Reshaping a minibinder for a bacterial acetyltransferase

A tryptophan stands on one of the target's strands, with the starting binder's N-terminal methionine nestled against it. That target is [Ribosomal protein bS18]-alanine N-acetyltransferase from Idiomarina xiamenensis, possibly a single domain of it, and the binder is a 73-residue miniprotein.

Target sequence: MSAVRLTEFVPQLTHYSIEQQSHPLPWSEKNFCSCQGSQYRNRLLSIADEAIGFSICQQVFDEITLMNIAVLPSFRGQGWGAYLLRDVIDYSKHKRLTLWLEVRASNHVAISLYRQYGFCEVGRRPNYYPCENKAHEDALVMRWQHAE

Starting binder: MLRLVEQFGFRSEEVYDAARRFFERYSIRNFILALQALAEGLVTVEEVARFADALPPGEGDEERLERYQELRQ

A model of the two together, with the target as the first chain:
């Protein structure tokens, strides 16, 4: 069986190809690599020593934000996105944090997954995300809270 | 998220209102950057409020971040 590893990492150019391949409108290299320092919790998902996905989180006080989550297209549909999400949720539970994310309003698959894992919509930003046709779509702001 | 205003030590309703308007228009990352810049004395509440009100529709996160970074310099 192939070894599954989930390790801390610093986003660098060697990881940026995952961002490019995973998002139709990816972050710039500068923004991707800027997610470093003590406030970041970044996890790299590897199978048989091949990096296939990641999560990038920023924690400030009791608030943690899932800023970016990615799984290579050839590895989608196998539960790895949920695997990465569970890792962030478990960490948030352990540290008693409130967890936040922003997601395209049209991304019904991701929204459904987030709701399944206990996220609720708490806000909406009109025309926040660009689309490839120069139109824009809303972002949903979603929140997960640990149980008392 | 707006609890961060208090956690950064801000007590004024003016700061809270400016932060709320900013949070409604900017990403969570930029919101945190704005609060950090306020706490460091790099920007004023008035600047944050103007920036929140002035962002045109259609700018991506990168342009918003660059505009904000320019403000911090």
């Amino acid at each position: 069986m192939s070894a599954v590893r989930l390790t801390e990492f610093v986003p660098q150019l060697t990881h940026y190809s995952i961002e490019q391949q995973s998002h139709p409108l990816p972050w710039s290299e500068k923004n991707f690599c800027s997610c470093q320092g003590s406030q970041y919790r970044n996890r790299l998902l590897s199978i048989a020593d091949e990096a296939i996905g990641f999560s990038i989180c920023q924690q400030v006080f009791d608030e943690i934000t899932l800023m970016n989550i990615a799984v290579l297209p050839s590895f989608r549909g196998q539960g790895w996105g949920a695997y990465l999400l569970r890792d962030v949720i478990d960490y948030s539970k352990h540290k008693r944090l409130t967890l936040w994310l922003e997601v395209r309003a049209s991304n019904h698959v991701a929204i459904s997954l987030y709701r399944q894992y206990g996220f609720c919509e708490v806000g909406r930003r009109p025309n926040y995300y660009p689309c490839e046709n120069k139109a824009h779509e809303d972002a949903l702001v979603m929140r997960w809270q640990h149980a008392e | 998220m707006l609890r961060l205003v208090e956690q950064f030590g801000f007590r004024s309703e003016e700061v809270y209102d400016a932060a709320r308007r900013f949070f409604e228009r900017y990403s969570i990352r930029n919101f945190i950057l704005a609060l950090q810049a306020l706490a460091e004395g790099l920007v004023t509440v008035e600047e944050v409020a103007r920036f929140a009100d002035a962002l045109p529709p259609g700018e991506g996160d990168e342009e918003r971040l660059e505009r904000y970074q320019e403000l911090r310099q």

Every structure and effect here comes from computed models, not from measurement. Each mutant is built on and compared with the baseline, the best design so far. Substitutions are always in the binder.

Is predicted binding increased, decreased or unchanged by Q7Y with R25W? Result: Greatly decreased. In the baseline, binder Q7 rests against target F61, while binder R25 only grazes target R125 and Y128. Both become bulky aromatics that may not fit, but the mutant has no reliable placement to show which matters.

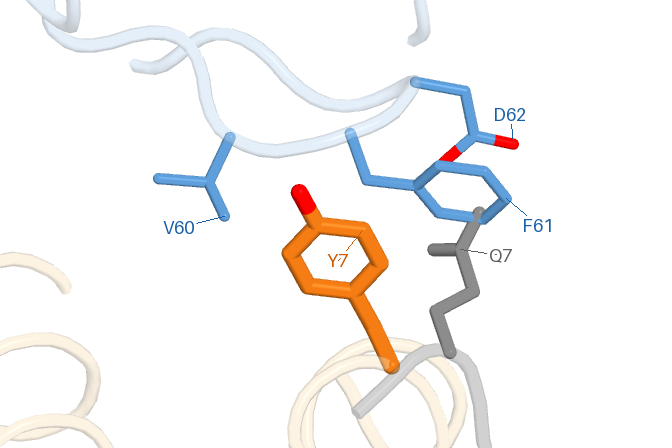
Q7Y near target V60, F61 and D62, with the old side chain gray, the new one orange and target residues blue. Only one of the repeated predictions is pictured each time, with dashes for its possible hydrogen bonds; the text follows the consensus of the predictions, so the two can differ.

After F8W and R25F, does predicted binding go down? Result: Yes, steeply. Binder F8 makes a hydrophobic contact with target V60 and F61, and the larger tryptophan may crowd it. The marginal binder R25 also loses its charge, and the uncertain model cannot separate these effects.

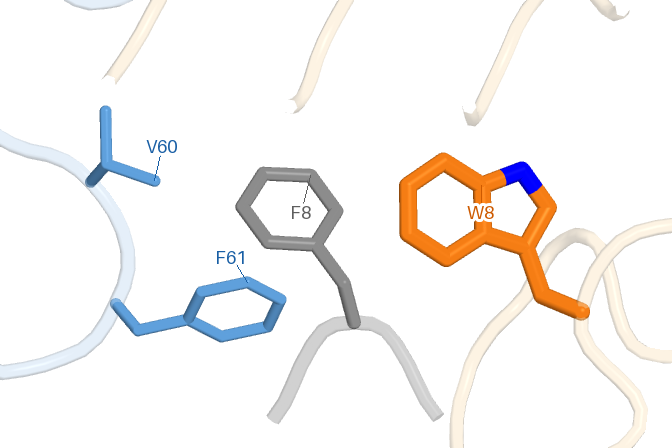
F8W beside target V60 and F61, with the mutant overlaid on the baseline pose.

Would S27R with Q36E be expected to mature affinity? Result: No, predicted affinity erodes badly. Binder S27 has a backbone hydrogen bond with target Y128, and binder Q36 brushes target Q39. No convincing complex forms. A long arginine might disturb the loop or repel target R125.

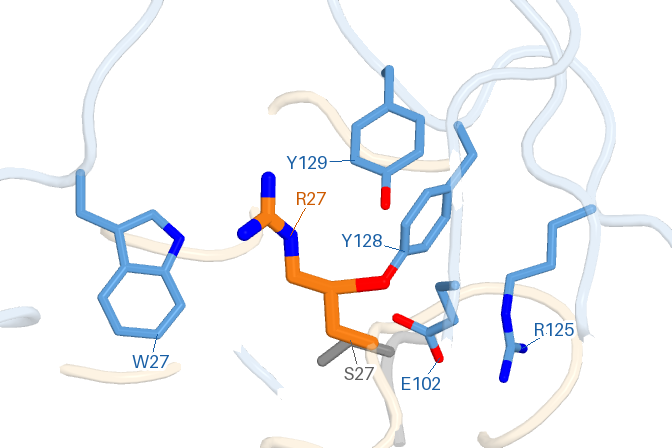
S27R with target W27, E102, R125, Y128 and Y129.

With R25H and Y26W, is the binder predicted to be less sticky? Result: Yes, much less. Binder Y26 shares a backbone hydrogen bond with target R125, which binder R25 scarcely reaches. Tryptophan could in principle keep such a bond, so the old contacts do not explain why the pose becomes uncertain.

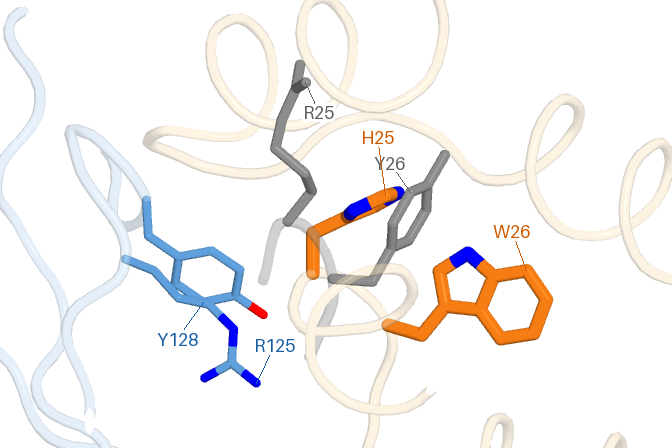
Y26W and R25H near target R125 and Y128, superimposed on the baseline pose.

Which direction does predicted binding move with Q7I and R29H? Result: Far downward. Binder R29 hydrogen-bonds to target S34 and Y40 and lies along target M67. The shorter histidine may not span that space, though isoleucine also alters binder Q7's contact with target F61. The mutant finds no settled position.

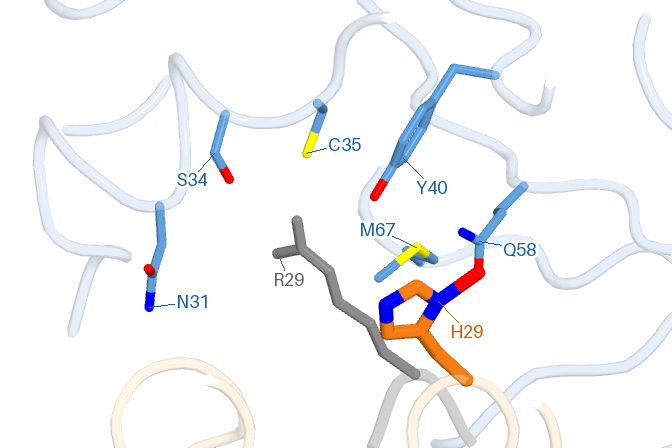
R29H among target N31, S34, C35, Y40, Q58 and M67.

Do Y26H, G58F and L65I together increase, decrease or preserve predicted binding? Result: They decrease it sharply. Besides changing the loop residue bonded to target R125, they alter binder G58, faintly touching target N127 and H136, and binder L65, faintly touching target N31. Those contacts do not account for the loss of a dependable pose.

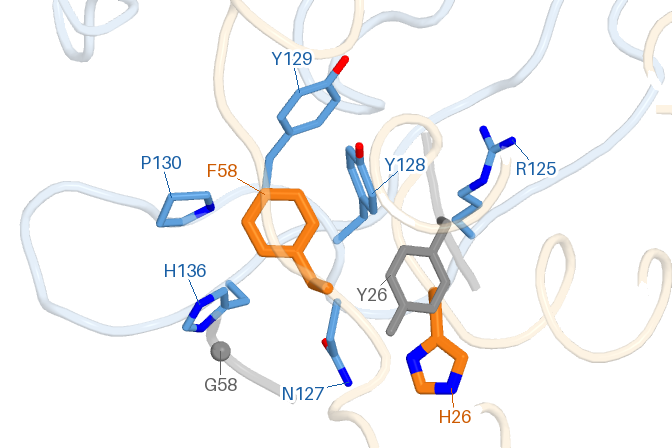
G58F and Y26H near target R125, Y128, Y129 and P130, placed on the baseline pose.

Does modelled binding drop after R3V and E24A? Result: Yes, a long way. Valine cannot form binder R3's salt bridge with target E63, whereas binder E24 has only a glancing contact with target R125. The missing charge pair is a plausible cause, but is not tested alone, and the docking is unreliable.

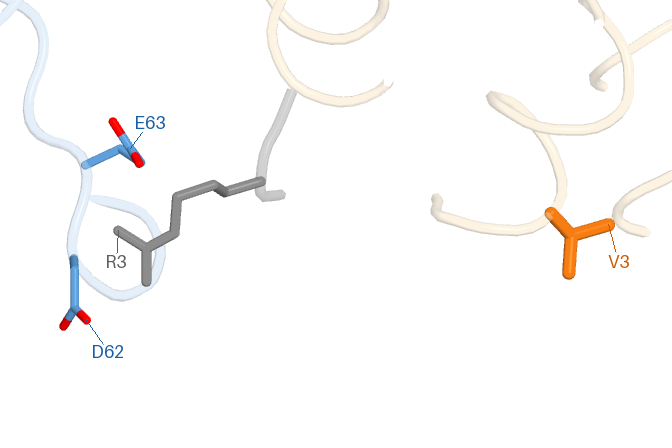
R3V opposite target D62 and E63, overlaid on the baseline pose.

Is Q7E with G58K a predicted affinity-maturing change? Result: No, predicted affinity stays about flat. Binder E7 keeps the contact with target F61 but brings negative charge close to target D62. Binder K58 reaches target H136, which glycine hardly did. The pose shifts and binder L4 leaves target V60, so gains and losses may cancel. The starting design remains the baseline.

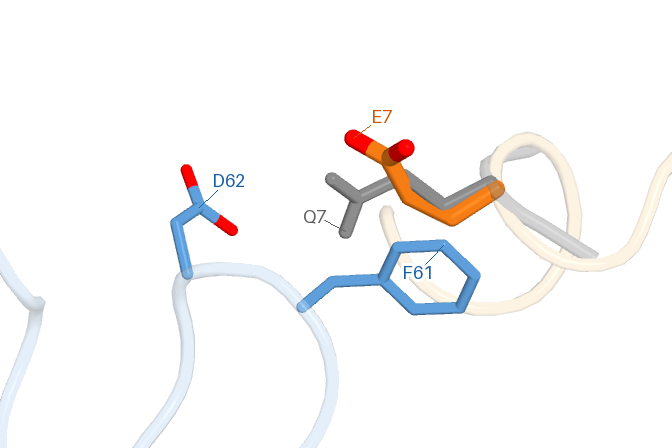
Q7E next to target F61 and D62.

Do F8Y, F23Y and R25K make the binder less sticky in the model? Result: Yes, far less, with no trustworthy pose. These look conservative, but hydroxyls are added at binder F8, against target V60 and F61, and binder F23, which has a backbone hydrogen bond with target R125. Burying a hydroxyl without a partner could be costly. Lysine's role at the peripheral binder position 25 is unclear.

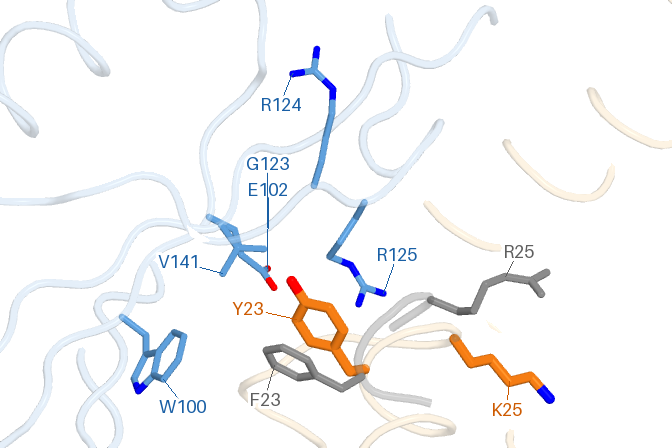
F23Y and R25K with target W100, E102, R124, R125 and V141.

Which way does predicted binding move with Y26H, G58F and E62M? Result: Upward, and this mutant becomes the baseline. In a shifted pose, binder H26 retains the backbone hydrogen bond with target R125. Binder F58 lays a ring against target Y128, Y129 and P130, a natural match for an aromatic, where glycine offered no side chain. Binder M62 settles against target N31, which glutamate only skimmed.

Y26H and G58F also appear in the much weaker prediction with L65I, so the third substitution matters. Either E62M helps, L65I harms, or both.

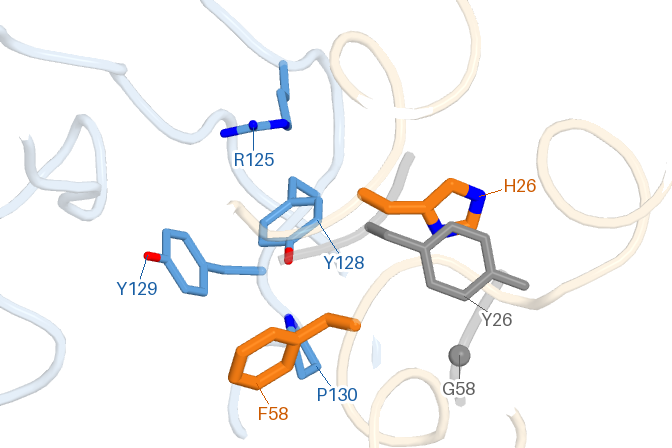
G58F and Y26H with target R125, Y128, Y129 and P130, the old binder overlaid on the new pose.

How should predicted binding be classed after R3T, L4F and F58Y: increased, decreased or unchanged? Result: Heavily decreased. Threonine gives up binder R3's salt bridges, now with target D62 and E63. Phenylalanine enlarges binder L4 against target V60, F61 and E63, and tyrosine adds a hydroxyl to the ring meeting target Y128, Y129 and P130. Any of these could explain the ill-defined complex.

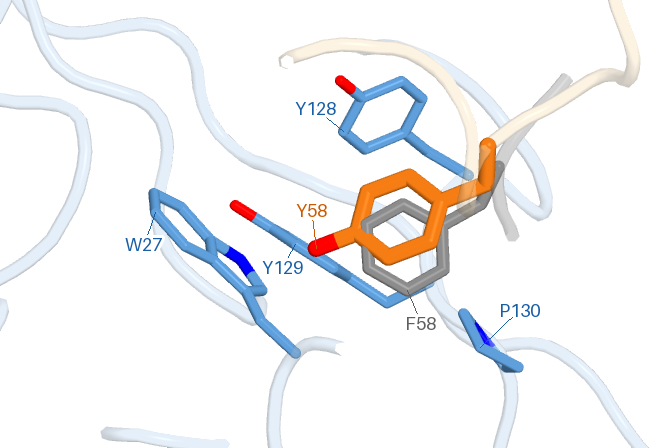
F58Y beside target W27, Y128, Y129 and P130.

Following R29L and Q36Y, does computed binding go down? Result: Yes, severely. Leucine cannot make binder R29's hydrogen bond to target S34 and may fall short of target M67. Tyrosine adds bulk where binder Q36 lightly meets target Q39 and V60. With no credible pose, both remain suspects.

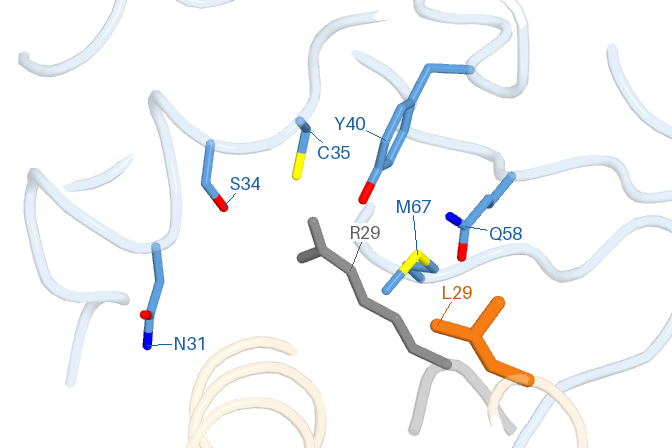
R29L among target N31, S34, C35, Y40, Q58 and M67.

Would R3K, I28R and R29D be predicted to mature affinity? Result: No, predicted affinity erodes greatly. Binder I28 sits against target T65, W100 and E102, with a backbone hydrogen bond to E102. Arginine puts a charge into that snug site, while aspartate offers little to binder R29's partner, target M67. Lysine at least keeps binder R3's charge. The placement is too doubtful to assign blame.

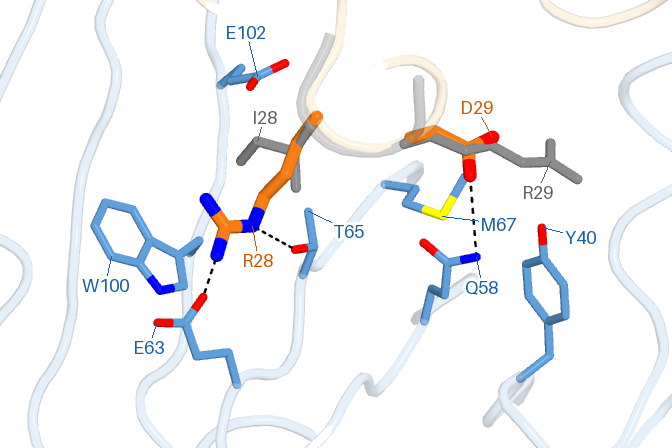
I28R and R29D with target Y40, T65, M67, W100 and E102.

With H26Q and I32M, is the binder expected to be less sticky? Result: Yes, much less, and its position is unresolved. Binder H26 holds target R125 by a backbone hydrogen bond, and binder I32 fits against target Q58 and V60. Flexible methionine may fill that spot less well than branched isoleucine, or the loop may prefer a ring.

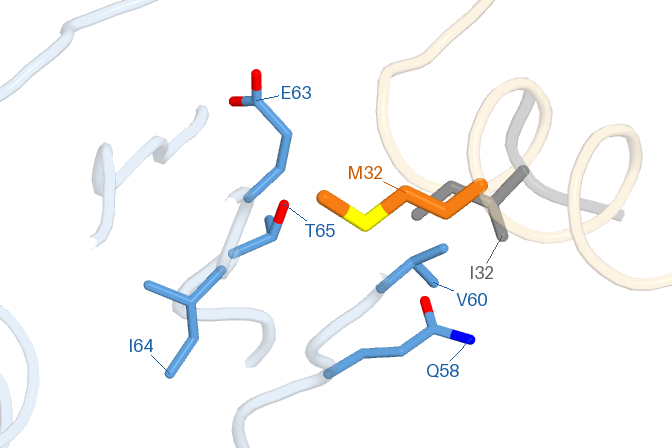
I32M near target Q58, V60, E63, I64 and T65.

In which direction do L4V and I28K move predicted binding? Result: Steeply downward, with no firm pose. Valine shortens binder L4 where it meets target V60, F61 and E63. Lysine, like arginine before it, places a charge by target T65 and W100. Both cases suggest that nearby target E102 does not make a positive residue welcome, though neither isolates it.

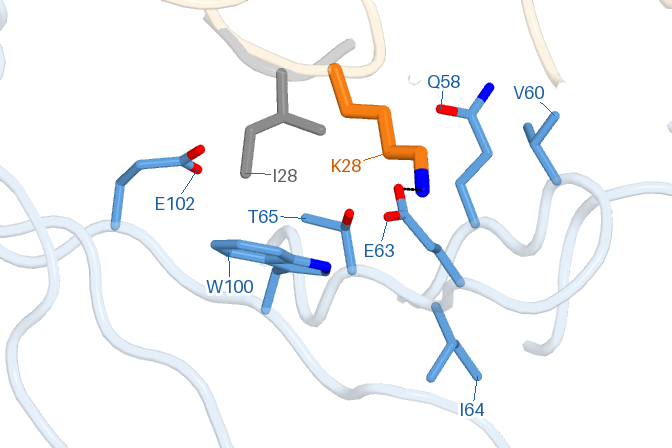
I28K with target V60, E63, T65, W100 and E102.

Is modelled binding increased, decreased or unchanged with M1H and R29T? Result: Strongly decreased. Histidine replaces the pliable binder M1 against target E63 and W100, and threonine is probably too short for binder R29's contacts with target S34 and M67. Lost contact surface may be why the binder cannot be placed with confidence.

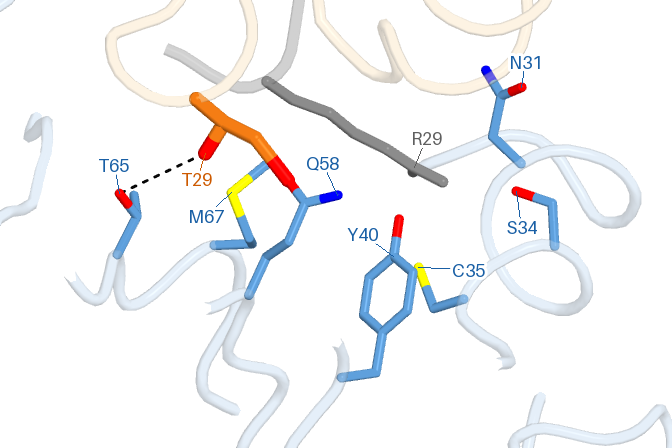
R29T with target N31, S34, Y40, T65 and M67.

After R64F and L65F, does predicted binding go down? Result: No, it goes up instead, and both substitutions join the baseline. Neither binder R64 nor L65 has a persistent target contact beforehand. Binder F65 now reaches target N31 and S34, while binder F64 still makes no lasting contact. The ring's extra reach at 65 is the likelier explanation, although an indirect effect of F64 is possible.

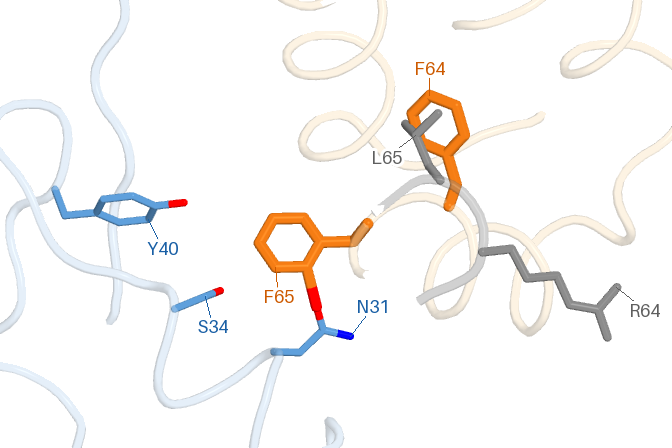
L65F and R64F near target N31, S34 and Y40, the old binder superimposed on the new pose.

Do S27K and P57K count as affinity-maturing in the prediction? Result: No, they erode predicted affinity considerably and leave the pose in doubt. Binder S27 now just skirts target E102, R125 and Y128, and binder P57 leans on target Y128. Lysine removes proline's rigid ring, and a long positive residue at 27 may be awkward near target R125, as with S27R.

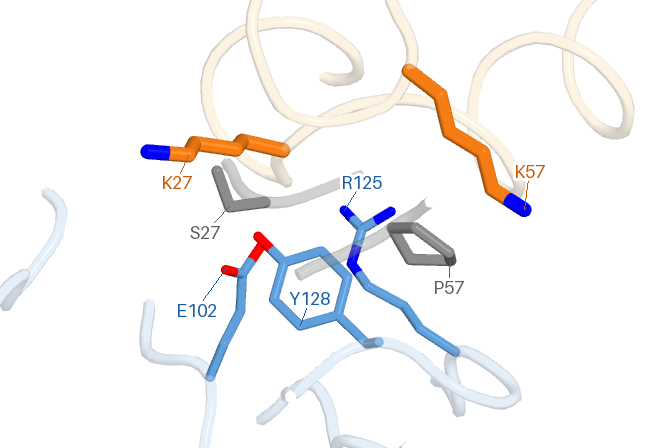
S27K and P57K around target E102, R125 and Y128.

With R29W and P56A, does the binder become less sticky in the model? Result: No, it is predicted to be stickier, and becomes the baseline. Binder R29 lay against target W27 and M67 and hydrogen-bonded to target S34 and the N31 backbone. Binder W29 keeps only the M67 contact, and binder position 56 has no regular contact before or after.

Elsewhere, binder F58 gains a backbone-to-backbone hydrogen bond with target Y128, binder M62 a backbone hydrogen bond with target N31, and binder F65 a contact with target C35. Binder E66 loses its hydrogen bond to target S28. Arginine's bonds thus appear dispensable here. Tryptophan may supply bulk that histidine, leucine, aspartate and threonine lack, or alanine may let the following helix settle; neither is tested alone.

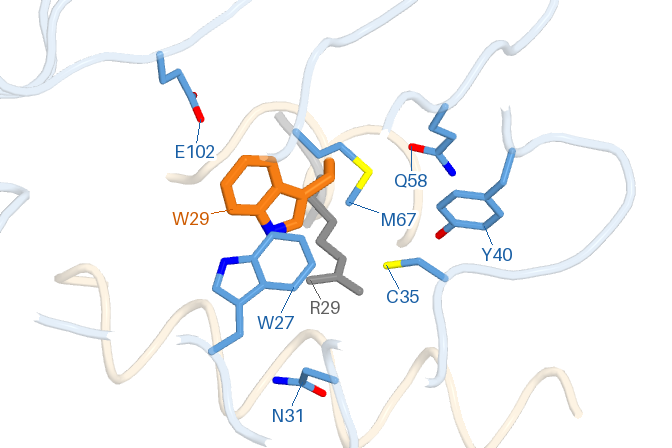
R29W among target W27, N31, C35, Y40, Q58, M67 and E102.

That mutant is the best overall, with a confidently modelled interface and far better predicted binding than the start. It carries Y26H, R29W, P56A, G58F, E62M, R64F and L65F.

Final binder: MLRLVEQFGFRSEEVYDAARRFFERHSIWNFILALQALAEGLVTVEEVARFADALAPFEGDMEFFERYQELRQ

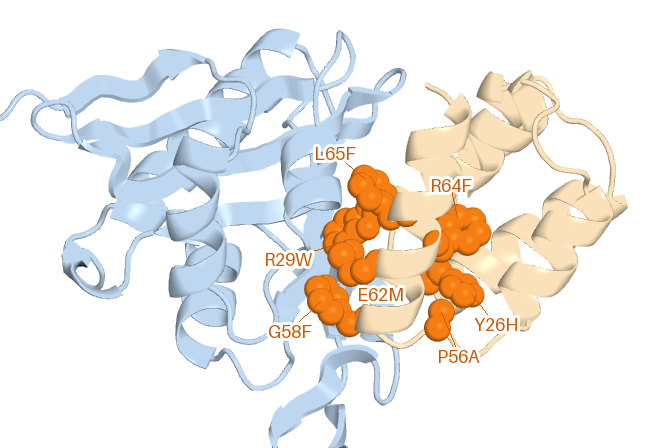
The whole final complex, with the target pale blue, the binder pale orange and side chains that differ from the start as orange spheres.

What do the predictions favor for this target? They favor keeping the hydrophobic core of the interface: binder M1 and I28 at target W100, binder L4 and F8 at target F61, and binder I32 at target V60. Backbone hydrogen bonds tie binder F23 and H26 to target R125, and binder I28 to target E102.

They also favor large, mostly nonpolar side chains at binder 58, 62, 65 and 29: phenylalanine against target L25, Y128, Y129 and P130, methionine by target W27 and N31, phenylalanine by target N31, C35 and M67, and tryptophan on target M67. Polar residues complete the site, with binder E66 and E70 pairing with target K30, and binder Q36, D61 and Q69 hydrogen-bonding to target Q39, Y128, and S34 with Y40, respectively.

The predictions disfavor mutants with positive charges at binder 27 or 28, smaller residues at 29, or changes at 3, 4, 8 or 25. Since every substitution comes with others, these are warnings about combinations rather than rules for single positions.